The target is the cyanophage baseplate Pam3 plug gp18 domain-containing protein.

Target sequence: MQSKKRLDGERMEAIKFNDANDIVTKVVLDNVQYRIRLTWNAVGEFWTLHLWDNDKKPLCCNLKIVPNFPLLMNHHRPGIPSGELIVLTDLEKITRSSFSNGAASLIYVTEAEFYGETV

Starting nanobody binder, numbered sequentially along the chain: ELQLVESGGGLVQAGGSLTVSCAASGSMDFIFRMGWSRQAPGKERELVAEIKMKDRTVYADTVKGRFTISRDNAKNTLYLQMNSLKPEDTAMYYCAATLLKDVTRKEYTYWGQGTQVTVSG

Predicted complex (target, then binder):
Amino acid sequence: MQSKKRLDGERMEAIKFNDANDIVTKVVLDNVQYRIRLTWNAVGEFWTLHLWDNDKKPLCCNLKIVPNFPLLMNHHRPGIPSGELIVLTDLEKITRSSFSNGAASLIYVTEAEFYGETV
Amino acid sequence: ELQLVESGGGLVQAGGSLTVSCAASGSMDFIFRMGWSRQAPGKERELVAEIKMKDRTVYADTVKGRFTISRDNAKNTLYLQMNSLKPEDTAMYYCAATLLKDVTRKEYTYWGQGTQVTVSG
């Protein structure tokens, strides 16, 4: 599922993941390279997200993915991106297949976009 | 679907105070931003105050220092405390919100029906 196009012409793009239970991918957030790990907990039936720097040093661990909620909101400090990672979906619960079938998408929203004035 | 219902409007003397409320039909934990806009007869609707995640607030210059926006997530209610009211504050006051799932939208996506505030001199 593609994010809705913004009024200022900026296009939001979903971070892509392979179809697996434990995936690491490289991303660029605010012009800085990071690694994101997604891990499916089959017993609890939820995804967790881990954020690492480019050298695989952990920055945030074990963030349980909650639909449509900013994952980094309570974790901002030097070294952490100042914007927000959000999994967007119309689903009440995110399933094992939700990223691969496009029902859920991980996006990054910059600090200016998320915390800036509406007008 | 989120529904917003305003209440607390009425007639008040200049210099007086009034609180308007907006009840949300669902959990406010998933609301990205909420705000109050007002429209006086013959004028365009204008943003009065907005509250975002982590209680970050913005006010129109015309109300700064006089109005306070706040929210109570346990009661799913948004408030606008209006002090030192002026006849120029007379308007229909609308509650509006955008859900976190709509975070990429620039405009408010849900609106109430409004509550009338009338300030007499």
């Amino acid at each position: 599922m593609q994010s809705k196009k913004r009024l200022d012409g900026e296009r939001m793009e979903a971070i892509k993941f392979n179809d697996a239970n434990d995936i690491v991918t490289k991303v660029v957030l605010d012009n800085v390279q990071y690694r994101i790990r997604l891990t499916w907990n089959a017993v609890g039936e939820f995804w967790t997200l881990h954020l690492w720097d480019n050298d695989k040093k952990p920055l945030c661990c074990n963030l349980k993915i909650v639909p449509n909620f900013p994952l980094l909101m309570n974790h901002h400090r030097p070294g952490i991106p100042s914007g927000e990672l959000i999994v967007l979906t119309d689903l009440e619960k995110i399933t094992r297949s939700s990223f691969s079938n496009g029902a859920a998408s991980l996006i990054y929203v910059t600090e200016a976009e998320f915390y800036g004035e509406t007008v | 679907e989120l529904q917003l219902v305003e209440s607390g409007g009425g007639l008040v003397q200049a210099g007086g105070s009034l609180t308007v409320s907006c009840a949300a039909s669902g959990s406010m934990d998933f609301i990205f931003r909420m705000g109050w806009s007002r429209q006086a007869p013959g004028k365009e609707r204008e943003l009065v105050a907005e509250i975002k995640m982590k209680d970050r607030t913005v006010y129109a210059d015309t109300v700064k220092g006089r109005f306070t926006i706040s929210r109570d997530n346990a009661k799913n209610t948004l408030y606008l405390q209006m002090n030192s009211l002026k006849p120029e504050d007379t308007a229909m006051y609308y509650c509006a919100a955008t859900l976190l799932k709509d975070v990429t939208r620039k405009e408010y996506t849900y609106w109430g029906q409004g509550t009338q505030v009338t300030v007499s001199g």

All structures and binding effects here are computed, and none has been measured in the laboratory.

Round 1 applies p.Lys101Ile + p.Val103Trp + p.Glu107Trp to CDR3 of the starting binder, the initial reference. Lys101 touches target Asn68 and forms a salt bridge with target Asp90, Val103 rests on target Ile86, Leu88, Val109 and Phe114, and Glu107 has no steady partner. Within the binder, these changes greatly decrease predicted affinity. No reliable pose emerges, but the lost charge pair and crowding by tryptophan at 103 are plausible causes.

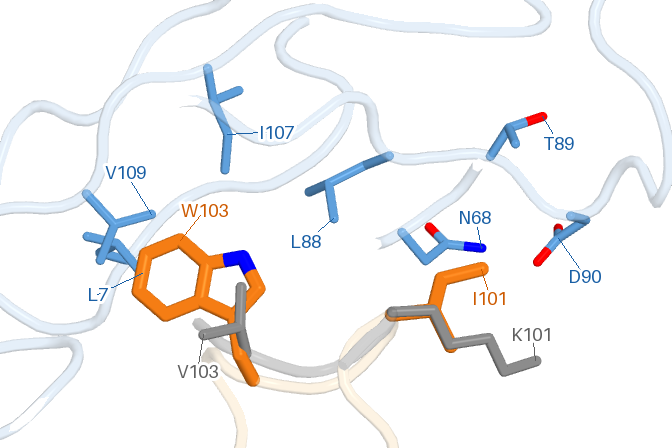
The p.Val103Trp and p.Lys101Ile sites, with old side chains gray, new ones orange and target residues, including Leu88, Asp90 and Val109, blue. Here and below, any dashes link polar atoms that lie close in one sampled model; a bond that most other predictions lack is treated as absent in the text.

Round 2 makes p.Phe30Trp + p.Thr104Val + p.Lys106Tyr. Phe30 in CDR1 grazes target Asn68 and Phe69, while in CDR3 Thr104 meets target Met12 and Lys106 brushes target Thr118. Swapping these in is expected to leave an about equally good binder, so the reference stays. Trp30 remains peripheral, Val104 adds target Leu88, and Tyr106 reaches target Arg6. The added contacts bring no evident net benefit.

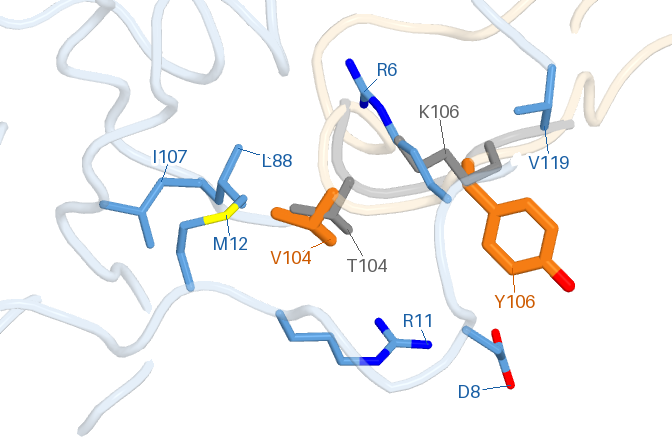
The p.Lys106Tyr and p.Thr104Val sites with target Arg6, Met12 and Leu88.

Round 3 tries p.Lys52Leu + p.Val103Phe. Lys52 in CDR2 hydrogen-bonds to the backbone of target Phe114 and Gly116, and Val103 occupies the hydrophobic patch around target Val109. The pair weakens predicted affinity. The pose is uncertain, but leucine cannot make side-chain hydrogen bonds, and phenylalanine may be too bulky for the patch.

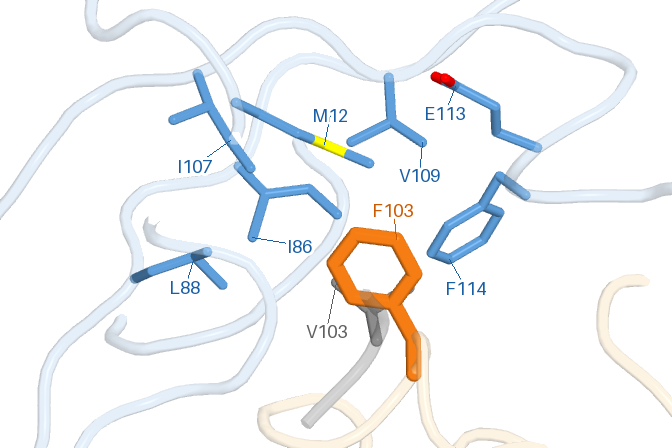
The p.Val103Phe site with target Ile86, Leu88, Val109 and Phe114.

Round 4 combines p.Arg56Asn + p.Leu100Pro + p.Glu107Arg. Arg56 in CDR2 lies against target Tyr115, Leu100 in CDR3 covers target Asn68, Phe69, Pro70 and Phe114, and Glu107 lacks a lasting contact. When these edits are applied, modelled binding weakens sharply. The binder cannot be placed with confidence. Proline may distort CDR3, though its effect is not separated from the others.

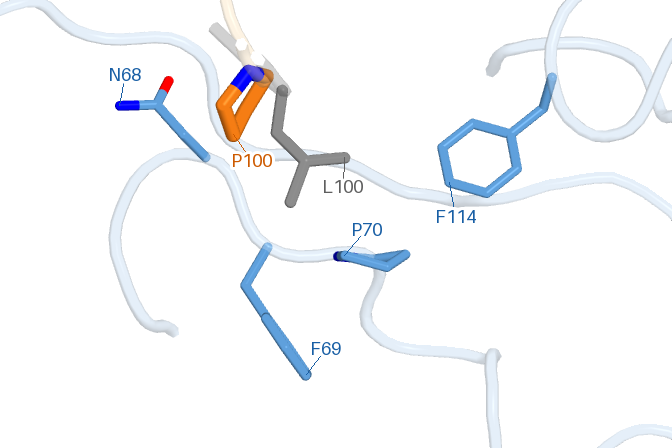
The p.Leu100Pro site with target Asn68, Phe69, Pro70 and Phe114.

Round 5 introduces p.Arg33Trp + p.Met53Ile. Arg33 in CDR1 hydrogen-bonds to target Thr118, and Met53 in CDR2 touches target Met73 and Phe114. Predicted binding resembles that of the reference, which is retained. In a shifted pose, Trp33 meets target Lys5 and bonds to the backbone of target Phe114, while Ile53 touches target Phe114 and Tyr115. Binder Phe30 gains packing but the bonds to target Thr118 disappear, so gains and losses may cancel.

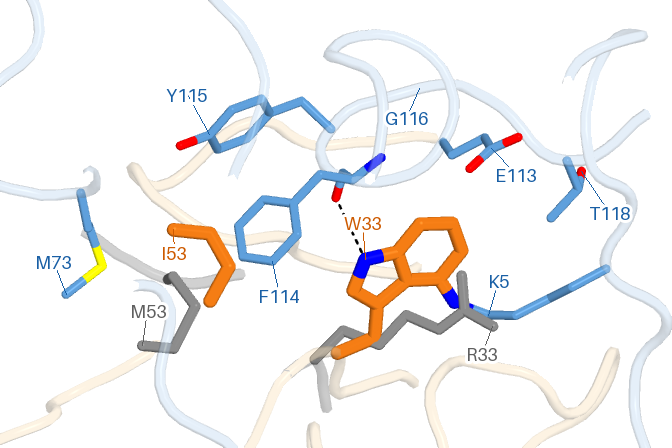
The p.Met53Ile and p.Arg33Trp sites with target Lys5, Met73, Phe114 and Thr118.

Round 6 tests p.Phe32Leu + p.Lys101His. Phe32 in CDR1 leans on target Phe114, and Lys101 pairs with target Asp90. This variant is predicted to bind less tightly than the reference. Its contacts are unresolved, but histidine, shorter and mostly neutral, probably replaces lysine poorly, and leucine gives up an aromatic ring.

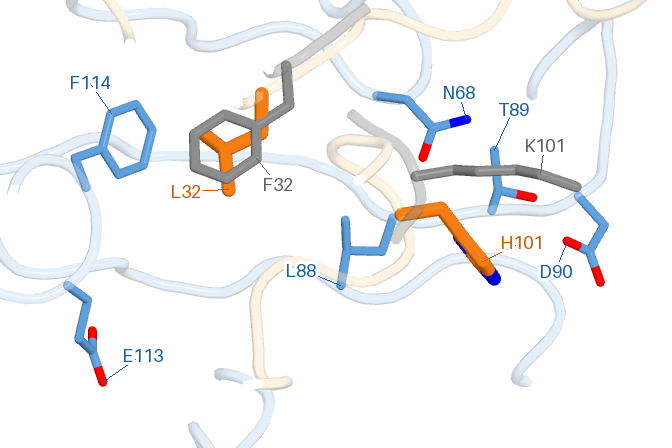
The p.Lys101His and p.Phe32Leu sites with target Asn68, Asp90 and Phe114.

Round 7 makes p.Lys101Pro + p.Thr104Pro + p.Lys106Arg, where the old residues meet target Asp90, Met12 and, faintly, Thr118, respectively. These changes greatly decrease the binder's computed affinity. No dependable pose results. The prolines remove backbone hydrogen-bond donors and may bend CDR3 unfavorably, and the salt bridge can no longer form.

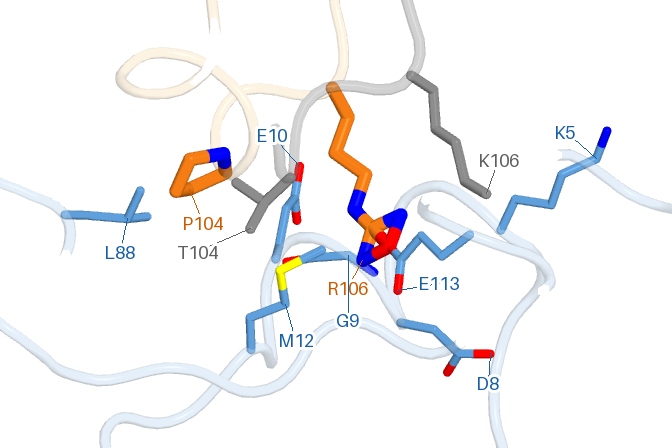
The p.Lys106Arg and p.Thr104Pro sites with target Asp8, Glu10 and Met12.

Round 8 applies p.Arg56His + p.Lys101Asp + p.Glu107Met. Arg56 touches target Tyr115, Lys101 engages target Asn68 and Asp90, and Glu107 has no regular partner. Swapping these in is expected to leave a much weaker binder. The geometry is uncertain, but Asp101 would put a negative charge near target Asp90, plausibly turning attraction into repulsion.

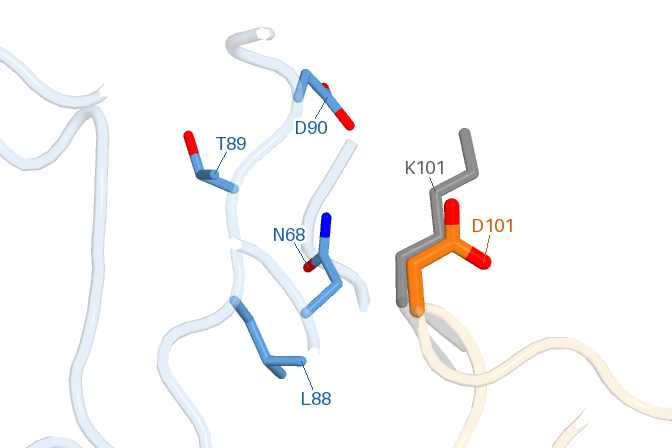
The p.Lys101Asp site with target Asn68 and Asp90.

Round 9 tries p.Lys101Ser + p.Thr104Pro, replacing the partners of target Asp90 and Met12. The pair strongly weakens predicted affinity. No trustworthy pose is available. Serine is polar but has neither the reach nor the charge of lysine, which may matter, although Pro104 could also be responsible.

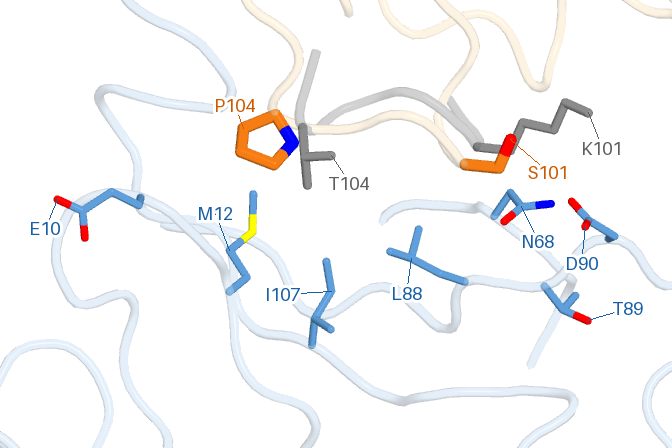
The p.Thr104Pro and p.Lys101Ser sites with target Met12, Asn68 and Asp90.

Round 10 combines p.Phe30Arg + p.Lys101Pro + p.Thr104Pro. Phe30 skims target Asn68 and Phe69, while Lys101 and Thr104 hold CDR3 against target Asp90 and Met12. With these edits, binding is expected to weaken greatly. The pose is again unresolved, and the prolines shared with round 7 are likelier causes than Arg30.

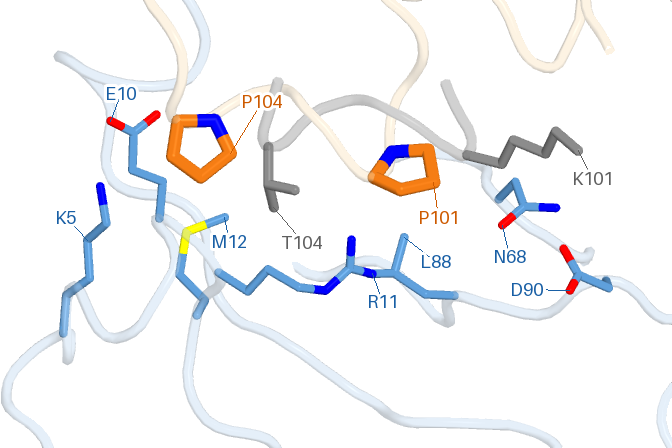
The p.Thr104Pro and p.Lys101Pro sites with target Met12, Leu88 and Asp90.

Round 11 tests p.Phe30Arg + p.Leu100Val. Phe30 lightly touches target Asn68 and Phe69, and Leu100 lies on both as well as target Pro70 and Phe114. Predicted binding surpasses that of the reference, and this variant takes its place. Val100 trades target Phe114 for Ile86, Arg30 only skims the target from Val66 to Phe69, and binder Arg56 gains a salt bridge to target Glu111. The compact valine may seat the binder better, but neither edit is tested alone.

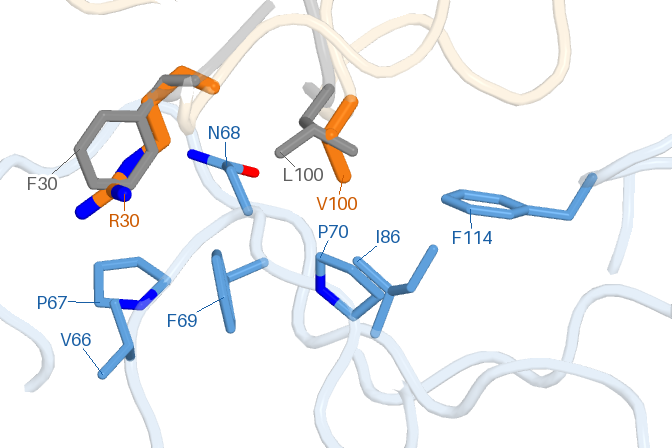
The p.Leu100Val and p.Phe30Arg sites with target Asn68, Phe69, Ile86 and Phe114.

Round 12 introduces p.Lys52Arg + p.Met53Phe + p.Val103Ile. In the new reference, Lys52 bonds to the backbone of target Phe114 and Gly116, Met53 touches target Pro70, Met73 and Phe114, and Val103 meets target Ile86, Val109 and Phe114. This variant is predicted to bind more tightly and becomes the reference. Arg52 bonds to the backbone of target Glu113, Phe53 adds target Tyr115, and Ile103 exchanges target Ile86 for Leu88. Binder Arg30 gains a bond to the backbone of target Pro67, while bonds to target Thr118 are lost. The phenyl ring may cover its hydrophobic surface more fully, though credit belongs to the set.

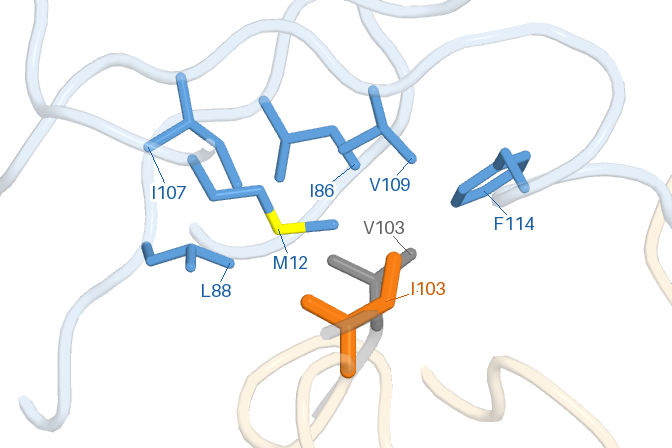
The p.Val103Ile site with target Ile86, Leu88, Val109 and Phe114.

Round 13 makes p.Phe53Trp + p.Arg56Val. Phe53 sits among target Pro70, Met73, Phe114 and Tyr115, and Arg56 engages Glu111 and Tyr115 on a target helix. The changes decrease the binder's predicted affinity. Trp53 gains target Phe69 but leaves Tyr115, which Val56 hardly reaches, and binder Lys54 loses a hydrogen bond to target His76. Losing that bond and the salt bridge may outweigh anything the larger ring offers.

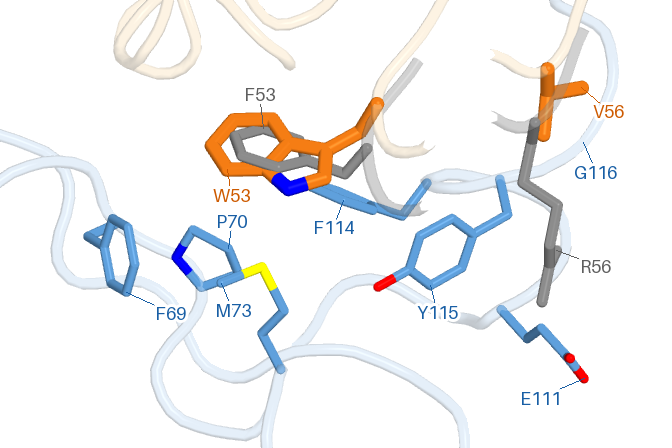
The p.Phe53Trp and p.Arg56Val sites with target Phe69, Glu111 and Tyr115.

Round 14 applies p.Phe32His + p.Ile103Val. Both old residues touch target Phe114, and Ile103 also meets target Leu88 and Val109. Swapping these in is expected to give a stronger binder, which becomes the reference. His32 keeps the packing on target Phe114 and adds a hydrogen bond to its backbone. Val103 releases target Leu88, binder Thr104 regains target Met12, and binder Arg30 loses its bond to target Pro67. A ring that both packs and bonds may help, although the restored valine could contribute too.

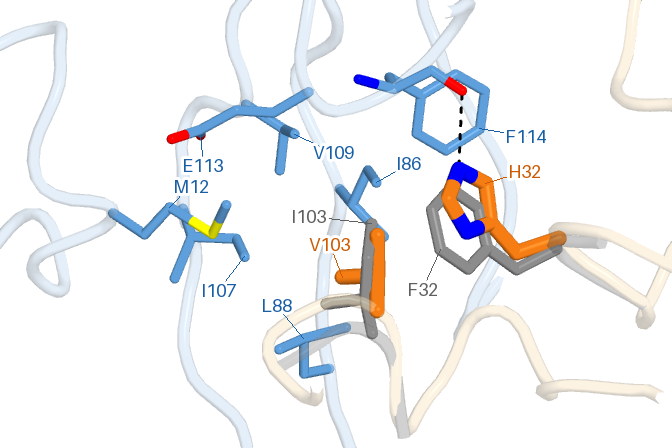
The p.Ile103Val and p.Phe32His sites with target Leu88, Val109 and Phe114.

Round 15 tries p.His32Tyr + p.Arg56Ile + p.Val100Ser. His32 bonds to target Phe114, Arg56 pairs with target Glu111, and Val100 touches target Asn68 and Ile86. The combination greatly weakens predicted affinity. The pose shifts, and although Tyr32 bonds to the backbone of target Glu113 and Phe114, binder Arg52 loses its bonds there. Ile56 lacks the salt bridge and Ser100 leaves target Ile86, so lost charge pairing and hydrophobic packing may both count.

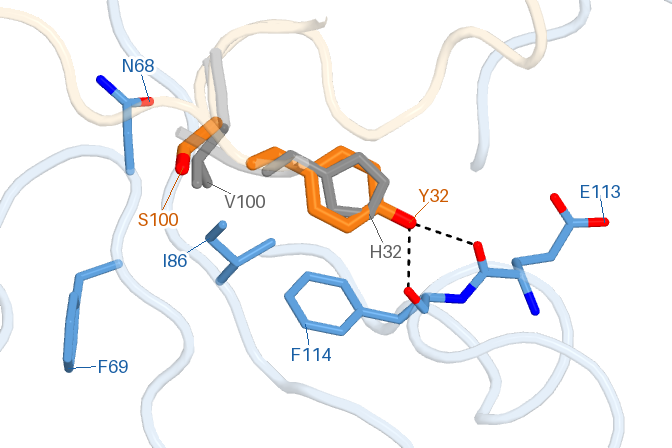
The p.Val100Ser and p.His32Tyr sites with target Asn68, Ile86, Glu113 and Phe114.

Round 16 tests p.Arg56Lys + p.Lys101Pro, replacing the salt-bridge partners of target Glu111 and Asp90. When these edits are applied, modelled binding weakens severely. In a displaced pose, Lys56 has no steady partner and Pro101 keeps only target Asn68. Binder Arg33 gains hydrogen bonds as Arg52 loses them, apparently without making up for the missing salt bridges.

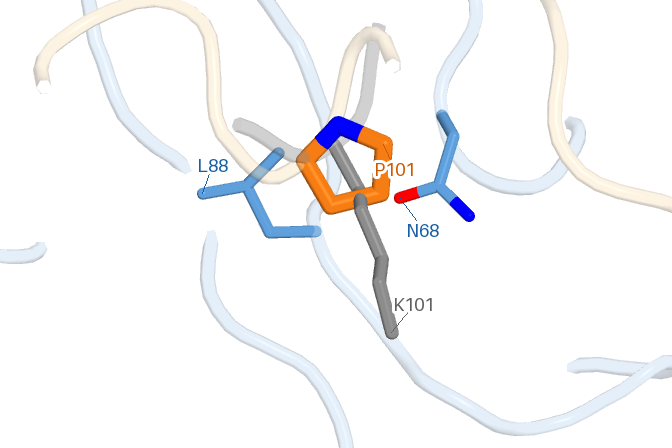
The p.Lys101Pro site with target Asn68 and Leu88, the old binder laid onto the new pose.

Round 17 introduces p.Val100Gln + p.Lys101Gln. Both old residues touch target Asn68, with Val100 also on target Ile86 and Lys101 paired with target Asp90. Predicted binding trails the reference by a wide margin. The glutamines retain only target Asn68, and binder Arg52 loses its bond to target Phe114. A neutral amide seems to replace neither hydrophobic packing nor a positive charge.

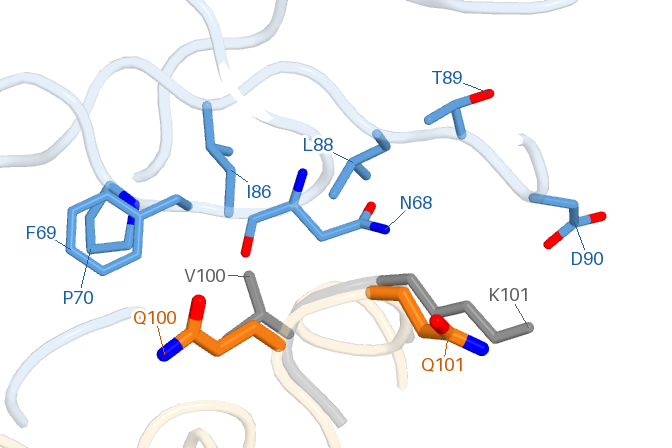
The p.Val100Gln and p.Lys101Gln sites with target Asn68, Ile86 and Asp90.

Round 18 makes p.Asp29Ile + p.His32Trp in CDR1. Asp29 rests on target Phe69, and His32 packs against and bonds to target Phe114. This variant is predicted to bind about as tightly as the reference, which stays. Ile29 only grazes target Phe69, binder Val103 gains target Leu88, and binder Thr104 loses target Met12. Trp32 preserves the interactions of histidine, probably because it also carries a ring NH.

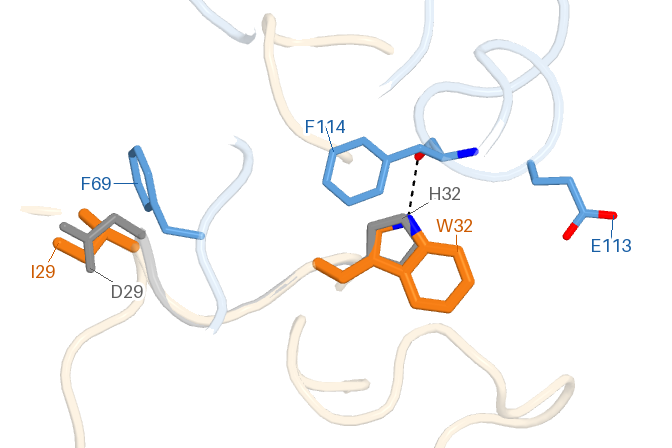
The p.His32Trp and p.Asp29Ile sites with target Phe69, Glu113 and Phe114.

The best design is that of round 14, carrying p.Phe30Arg + p.Phe32His + p.Lys52Arg + p.Met53Phe + p.Leu100Val. It is predicted to bind far better than the start, with moderate confidence in the modelled interface.

Final sequence: ELQLVESGGGLVQAGGSLTVSCAASGSMDRIHRMGWSRQAPGKERELVAEIRFKDRTVYADTVKGRFTISRDNAKNTLYLQMNSLKPEDTAMYYCAATLVKDVTRKEYTYWGQGTQVTVSG

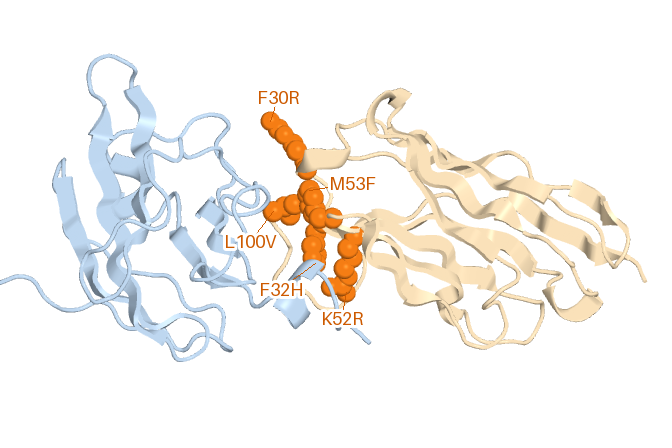
The whole final complex, with the target pale blue, the binder pale orange and side chains that differ from the start as orange spheres.

The predictions favor a binder that covers the hydrophobic surface around target Phe114 and pairs with nearby acids, using Lys101 for target Asp90 and Arg56 for target Glu111. Along the target helix, they favor a hydrogen-bonding ring such as histidine at binder position 32, arginine at 52 to reach the backbone, and phenylalanine at 53 against target Pro70, Met73, Phe114 and Tyr115. Compact hydrophobic side chains suit binder positions 100 and 103, where valines meet the target strands at Ile86 and Val109. Binder Lys54 and Thr104 add support at target His76 and Met12.

The predictions disfavor variants that replace Lys101 or Arg56, put a large aromatic residue at 103 or a polar one at 100, or introduce proline at 100, 101 or 104. Because every round combines edits, these preferences are inferences from recurring patterns rather than effects isolated at single positions.